# Designing a minibinder against an aminotransferase domain

The target is an aminotransferase class I/class II domain-containing protein, possibly just one domain of it: MEHPEITERTVEKYKRRLSILVETLNSLGFNAKMPGGSFFLFVGIPKGIKGGRRFANGEEFSQFLITEMLISTVPWDDVGHYVRFSATFAAKGEEEEARIMQEIKARLSSVEFEF

The starting binder has 70 residues: QRLVVYVPRAVLRDPSGPSVIFVRPDDGSIDAPAPALPDVSPAERRRARRQLRRLLAVLRERGVTVTEID

Backbone model:
Amino acid sequence: MEHPEITERTVEKYKRRLSILVETLNSLGFNAKMPGGSFFLFVGIPKGIKGGRRFANGEEFSQFLITEMLISTVPWDDVGHYVRFSATFAAKGEEEEARIMQEIKARLSSVEFEF
Amino acid sequence: QRLVVYVPRAVLRDPSGPSVIFVRPDDGSIDAPAPALPDVSPAERRRARRQLRRLLAVLRERGVTVTEID
């Protein structure tokens, strides 16, 4: 017999994180779409920061996120220019999860991205 | 306030696990790794590991103690 509550709890956790991440990124002008069955969210990169640095590809944008915002994403430049966000970050329960999501939002909101 | 990050070596080996997002001191607790996605390619794992190590390097440059654990 399967353990449906364990599987269901896992799915709910990652769907919640992904939903919050999609909402956050879209509030900042990304064109993020809820993934159908993945722990990962791919988004097209911005052209740059308004009045500031430009990003030529996912590698440059991902490095900016690491160095300036301490957010790790995976660059994906094979077809187009994307970065991968992950819902698999560490958190002690839902309260810390919410705090981490708010921190991600605060960091990403510290600049105005231009698309 | 001093910041410390604990990173299990198993997380470094399995990039389908949590991304390291800058955490507060003493917050080394990590969810059990998400079930590995069976179809995460070796290239995806290598890319994720590289990005994690880059993040840890930036944290070390900023004076954050980063400790790898078993």
């Amino acid at each position: 017999m399967e353990h449906p509550e364990i599987t269901e709890r896992t799915v709910e956790k990652y769907k919640r994180r992904l939903s919050i991440l999609v909402e956050t990124l879209n509030s900042l002008g990304f064109n993020a779409k809820m993934p159908g069955g993945s722990f990962f969210l791919f988004v097209g990169i911005p052209k740059g920061i308004k009045g500031g640095r430009r990003f030529a590809n996912g590698e440059e944008f991902s490095q900016f996120l690491i160095t300036e915002m301490l957010i790790s994403t995976v660059p994906w430049d094979d077809v187009g220019h994307y970065v991968r966000f992950s819902a698999t970050f560490a958190a002690k329960g839902e309260e810390e999860e919410a705090r981490i999501m708010q921190e991600i939002k605060a960091r990403l909101s510290s600049v105005e991205f231009e698309f | 306030q001093r910041l410390v990050v604990y990173v299990p070596r198993a997380v470094l080996r399995d990039p389908s696990g949590p991304s390291v997002i800058f955490v507060r001191p003493d917050d080394g607790s990590i969810d059990a790794p998400a079930p590995a996605l069976p179809d995460v390619s070796p290239a995806e794992r290598r890319r994720a590991r590289r990005q994690l190590r880059r993040l840890l390097a930036v944290l070390r440059e900023r004076g954050v103690t980063v400790t790898e654990i078993d």

The site spans target helices around I66 and I100, strands bearing W76 and R84, and loops around S72 and T88. Structures and binding effects here are model predictions, so experiments might disagree.

The starting binder has no reliable pose on the target. Each mutant is made from the best design so far, and its swaps carry forward only if it improves on that design.

## The binder's loops, strands and second helix

Problem: Binder loop residues S19 and A34 and helix residue L59 have no established contacts. With S19->N, A34->R and L59->P, is binding tightened or loosened?

Solution: Loosened, by the look of the prediction. No dependable pose emerges. Proline may disrupt the helix, but the three swaps cannot be separated.

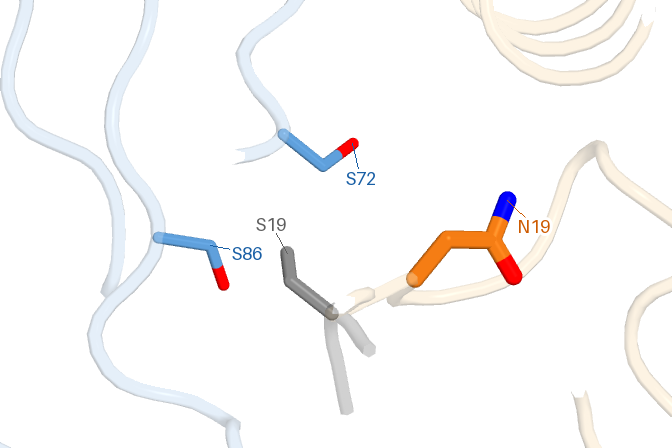
S19->N near target S72 and S86, with the old side chain gray, the new one orange and target residues blue. These views use one predicted model apiece and draw its polar contacts as dashes; the description keeps to bonds found in a majority of the models.

Problem: R47 and Q51, in the binder's second helix, have no known partners yet. Give me a call on R47->M with Q51->F: keep, cut, or indifferent?

Solution: Cut; predicted binding worsens. Two polar side chains become hydrophobic, but without a settled pose, contacts cannot explain the decline.

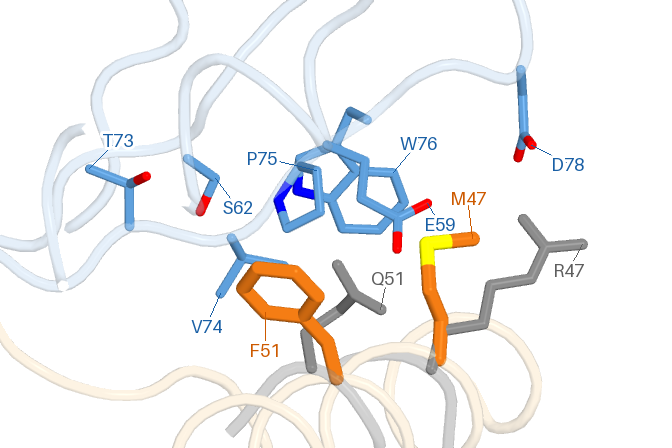
R47->M and Q51->F near target S62, V74, W76 and D78.

Problem: Binder loop residues G17 and S19 also lack defined contacts. Do G17->P and S19->P together affect binding?

Solution: They don't appear to in the model. Prolines restrict a loop's shape, yet the binder's placement remains uncertain.

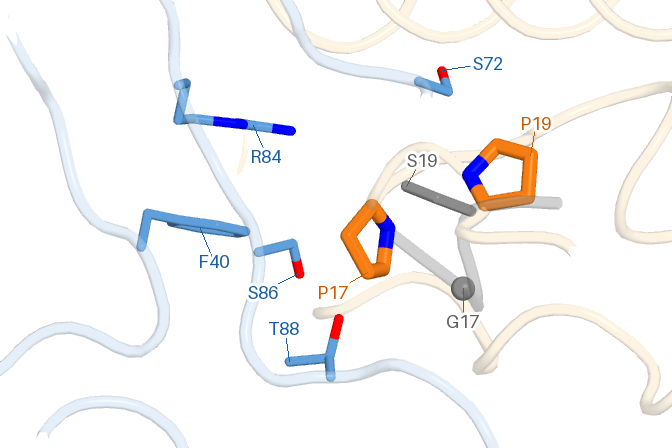
G17->P and S19->P near target S72, R84, S86 and T88.

Problem: I30, in the binder's third strand, has no established partner. If we introduce I30->L, should we expect improvement?

Solution: No, expect no meaningful change. The leucine makes no lasting target contact, which may be why this conservative swap matters little.

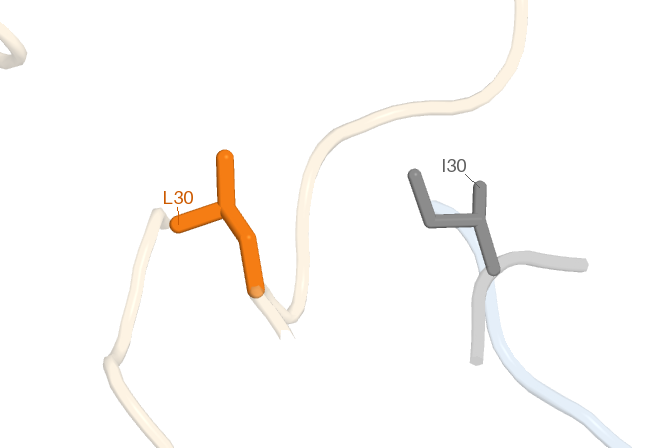
I30->L, with no target residue close enough to draw.

Problem: Binder loop residue I21 and helix residue R54 have no assignable contacts. Do I21->Q and R54->E tighten or loosen binding?

Solution: The prediction says loosen. A hydrophobic side chain is lost and a charge reversed, but the pose is too uncertain to blame either.

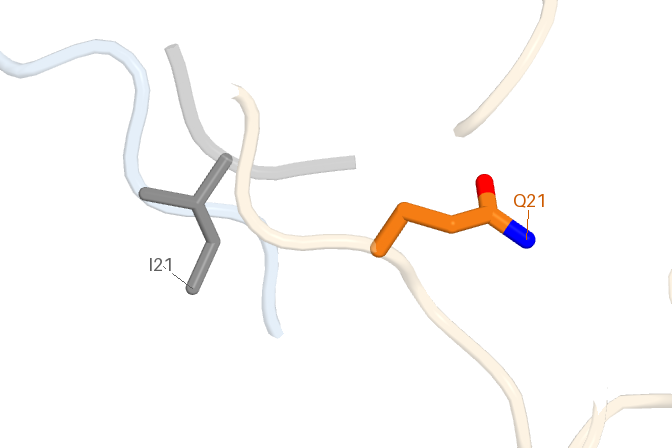
I21->Q, with no target residue close enough to draw.

Problem: Binder strand residues F22 and D31 and helix residue V58 still lack known partners. What is your call on F22->V, D31->S and V58->N: keep, cut, or indifferent?

Solution: Cut; computed binding worsens. Again there is no trustworthy pose to supply a reason.

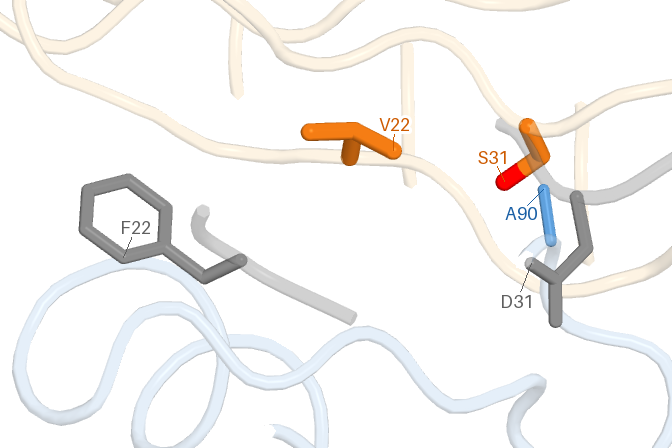
F22->V and D31->S, with target A90.

## The helix facing target I66 and W76

Problem: A43, in the binder's second helix, has no defined contact. Does A43->E affect binding?

Solution: It seems to: predicted binding improves, giving a new best design so far and a credible pose. E43 itself holds no steady target contact, so the interface does not explain the gain. An indirect effect on the helix is possible.

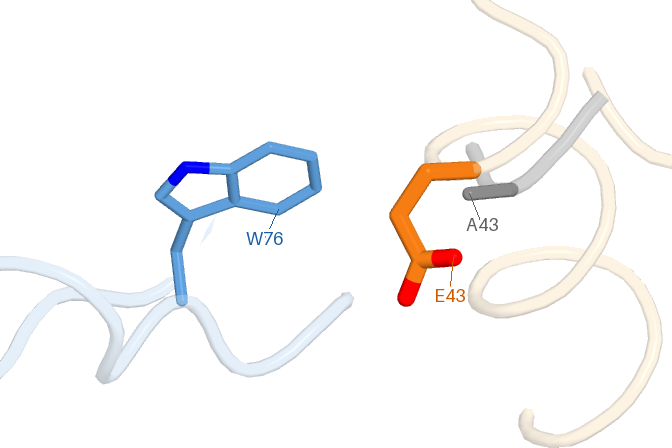
A43->E near target W76.

Problem: Binder R47 now rests against target V74 and W76 and forms a salt bridge with D78. Binder R62 hydrogen-bonds to the target's T67 backbone. With R47->Y and R62->S, should we expect improvement?

Solution: No, expect a large decline, and the pose becomes unreliable. Tyrosine cannot replace the charge pair, and serine is probably too short to reach T67. Either loss could matter.

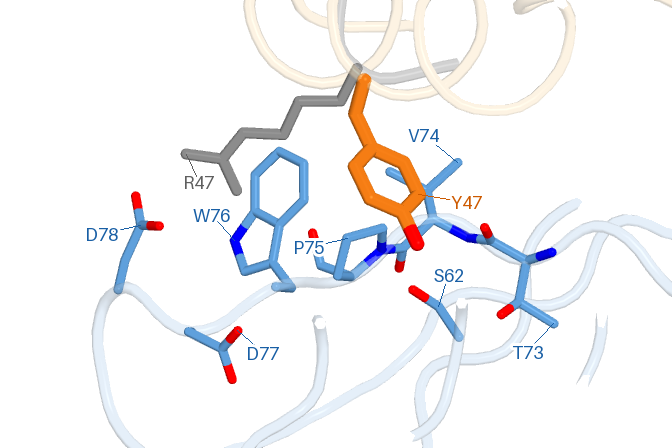
R47->Y near target V74, W76 and D78.

Problem: Binder S19 hydrogen-bonds to the backbones of target S72 and S86. Binder Q51 lies against target I66, V74 and P75, hydrogen-bonding to S62 and the T73 backbone. With S19->T and Q51->W, is binding tightened or loosened?

Solution: Greatly loosened in the model, with no dependable pose left. Tryptophan may be too bulky to reproduce glutamine's bonds, though threonine could share the blame.

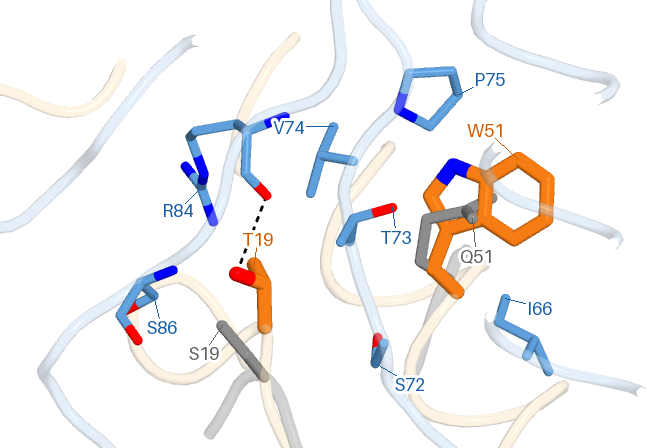
S19->T and Q51->W near target I66, S72, T73 and S86.

Problem: Binder Q51 still has that mix of packing and hydrogen bonds. Give me a call on Q51->I alone: keep, cut, or indifferent?

Solution: Cut; predicted binding worsens and the pose turns uncertain. Isoleucine's side chain cannot hydrogen-bond, so this single swap suggests that the position needs glutamine's polar tip as well as packing.

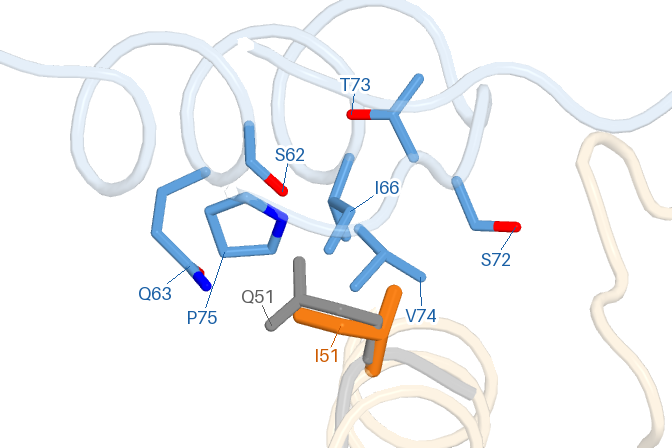
Q51->I near target S62, I66, T73 and P75.

## The loop beside target S72

Problem: Binder P18 grazes target S72, T88 and F89, S19 bonds to the S72 and S86 backbones, and V20 leans on I104. Do P18->A, S19->G and V20->F affect binding?

Solution: They seem to: computed binding improves, and all three carry forward. Binder A18 brushes target R84, S86 and T88, G19's backbone bonds to T88, and F20 takes over the backbone pairing with S72. Binder F22 and R62 gain contacts with target L70, although F22 leaves target E103 and binder R24 loses its salt bridge to E96. A more flexible loop may settle better, but no single swap earns the credit.

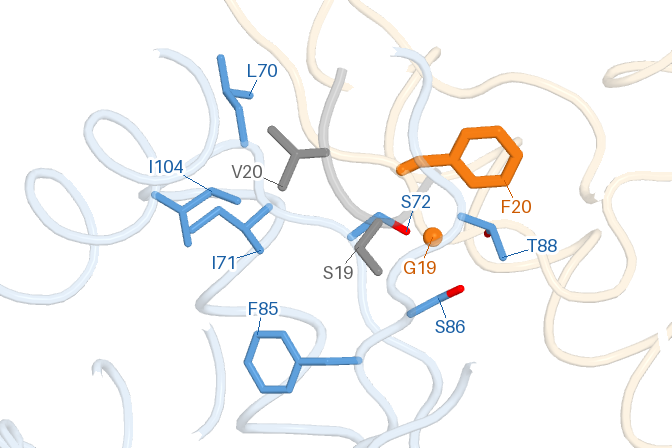
S19->G and V20->F near target I71, S72, T88 and I104.

Problem: Binder G17's backbone bonds to target S86 and T88, while binder A32, in another loop, skims target A90. Should we expect G17->M with A32->K to help?

Solution: No, expect a decline. M17 retains the T88 bond and packs against target F39, while K32 just reaches target K13 and Y14. Binder F20 and F22 gain hydrophobic contacts but lose their backbone bonds to target S72 and L70, and binder I21 leaves I104. The added packing apparently fails to compensate.

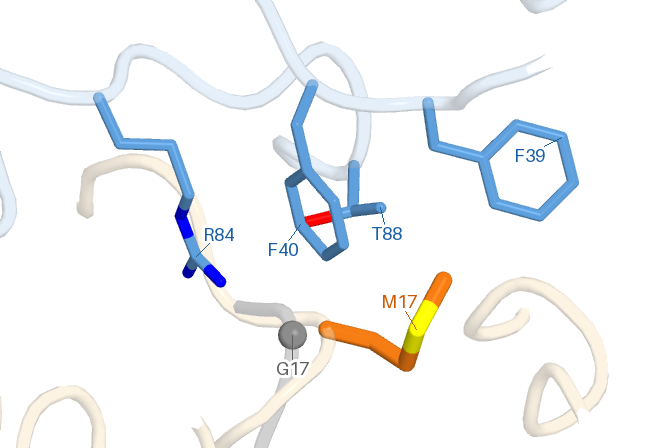
G17->M near target F39, F40, R84 and T88.

## The strands and their interface neighbours

Problem: Binder D31 lightly touches target A90, and binder R54 forms a salt bridge with target E59. With D31->W and R54->K, is binding tightened or loosened?

Solution: Seemingly neither, in the prediction. W31 finds no steady partner. K54 preserves the bridge and adds contacts with target Q63 and I66, but binder G19, F22 and R62 lose contacts elsewhere. Gains and losses may cancel.

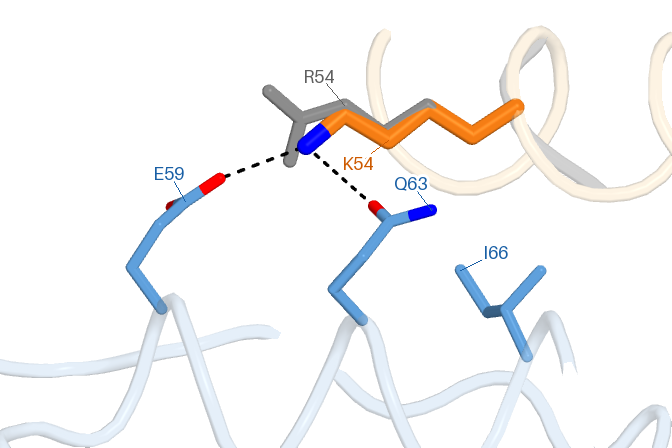
R54->K near target E59, Q63 and I66.

Problem: Binder V23, in the second strand, packs against target I100, and D31 still grazes A90. What of V23->Y with D31->N: keep, cut, or indifferent?

Solution: Keep; predicted binding improves. Y23 packs against target E96 and I100 and hydrogen-bonds to R99, while N31 remains marginal. Tyrosine's ring and hydroxyl plausibly suit this partly charged surface, although removing aspartate's charge could also help.

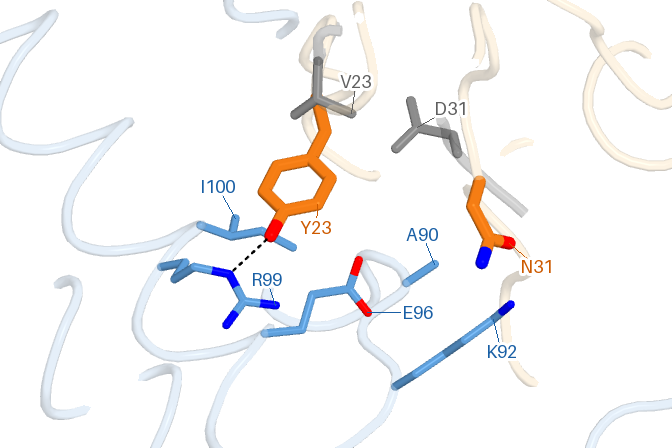
V23->Y and D31->N near target A90, E96, R99 and I100.

Problem: Binder F20 pairs its backbone with target S72. Binder Q51 contacts target I66 and P75 and bonds to the T73 backbone. Do F20->H and Q51->L affect binding?

Solution: They seem to: modelled binding weakens sharply, and no reliable pose remains. Leucine, like isoleucine, lacks glutamine's polar tip, a likely cost. The more polar ring at position 20 may add to it.

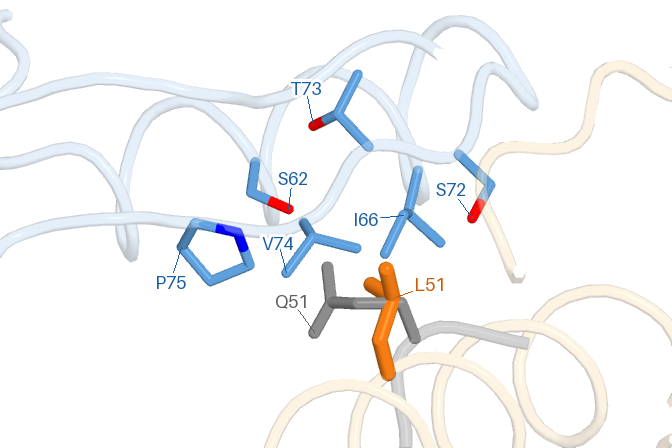
Q51->L near target I66, T73 and P75.

Problem: Y6, in the binder's first strand, has no steady target contact, while binder I21 packs against target I71, I100 and I104. With Y6->R and I21->Y, should we expect improvement?

Solution: Yes, improvement is expected, and both swaps stay. R6 also lacks a steady contact. Y21 lies against target S72 and takes over F20's backbone pairing with it. The backbones of binder G17 and A18 now bond to target R84, and G19's to S72. This rearrangement may explain the gain, though neither swap is tested alone.

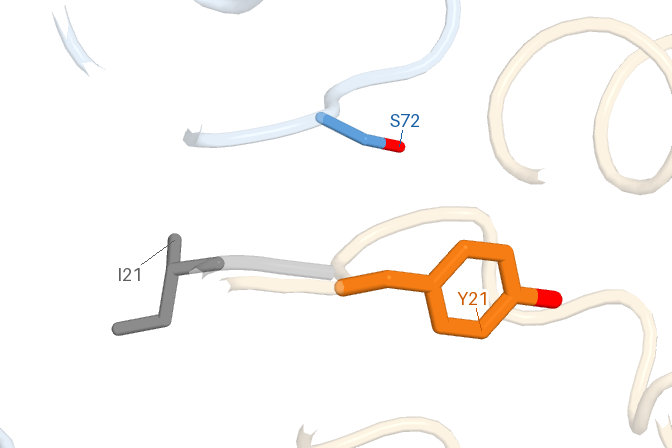
I21->Y beside target S72.

## What the target wants

The best design overall combines Y6->R, P18->A, S19->G, V20->F, I21->Y, V23->Y, D31->N and A43->E. It has a confident pose and is predicted to bind far better than the start: QRLVVRVPRAVLRDPSGAGFYFYRPDDGSINAPAPALPDVSPEERRRARRQLRRLLAVLRERGVTVTEID

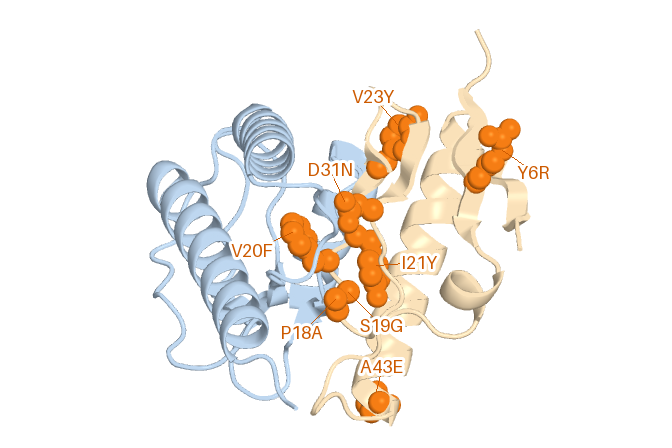
The final complex, with the target pale blue, the binder pale orange and side chains that differ from the start as orange spheres.

The predictions favor small residues at binder positions 17 to 19, whose backbones bond to target R84, S72 and T73, followed by aromatics at 20 to 23. Binder F20 and F22 fill the hydrophobic patch around target I71, F89 and I104, while Y21 and Y23 pair their backbones with target S72 and L70. Binder R24 supplies a positive charge for target E96 and E103, and P33, L37, P38 and V40 cover the surface around target F39, F40 and F89.

Along the binder's helix, the predictions favor glutamine at 51 for the target's T73 backbone and arginine at 62 for that of T67. Charges are complementary: binder E44 meets target R84, R47 meets D78, and R54 meets E59, where lysine also appears tolerated. Hydrophobic binder L55, V58 and L59 cover target I66 and L70. Glutamate at 43 is favored for reasons the contacts leave open.

The clearest thing to avoid is a hydrophobic replacement for binder Q51. With less certainty, since those swaps come in pairs, the predictions also discourage removing binder R47's charge or gaining packing at the expense of the backbone bonds to target S72 and L70.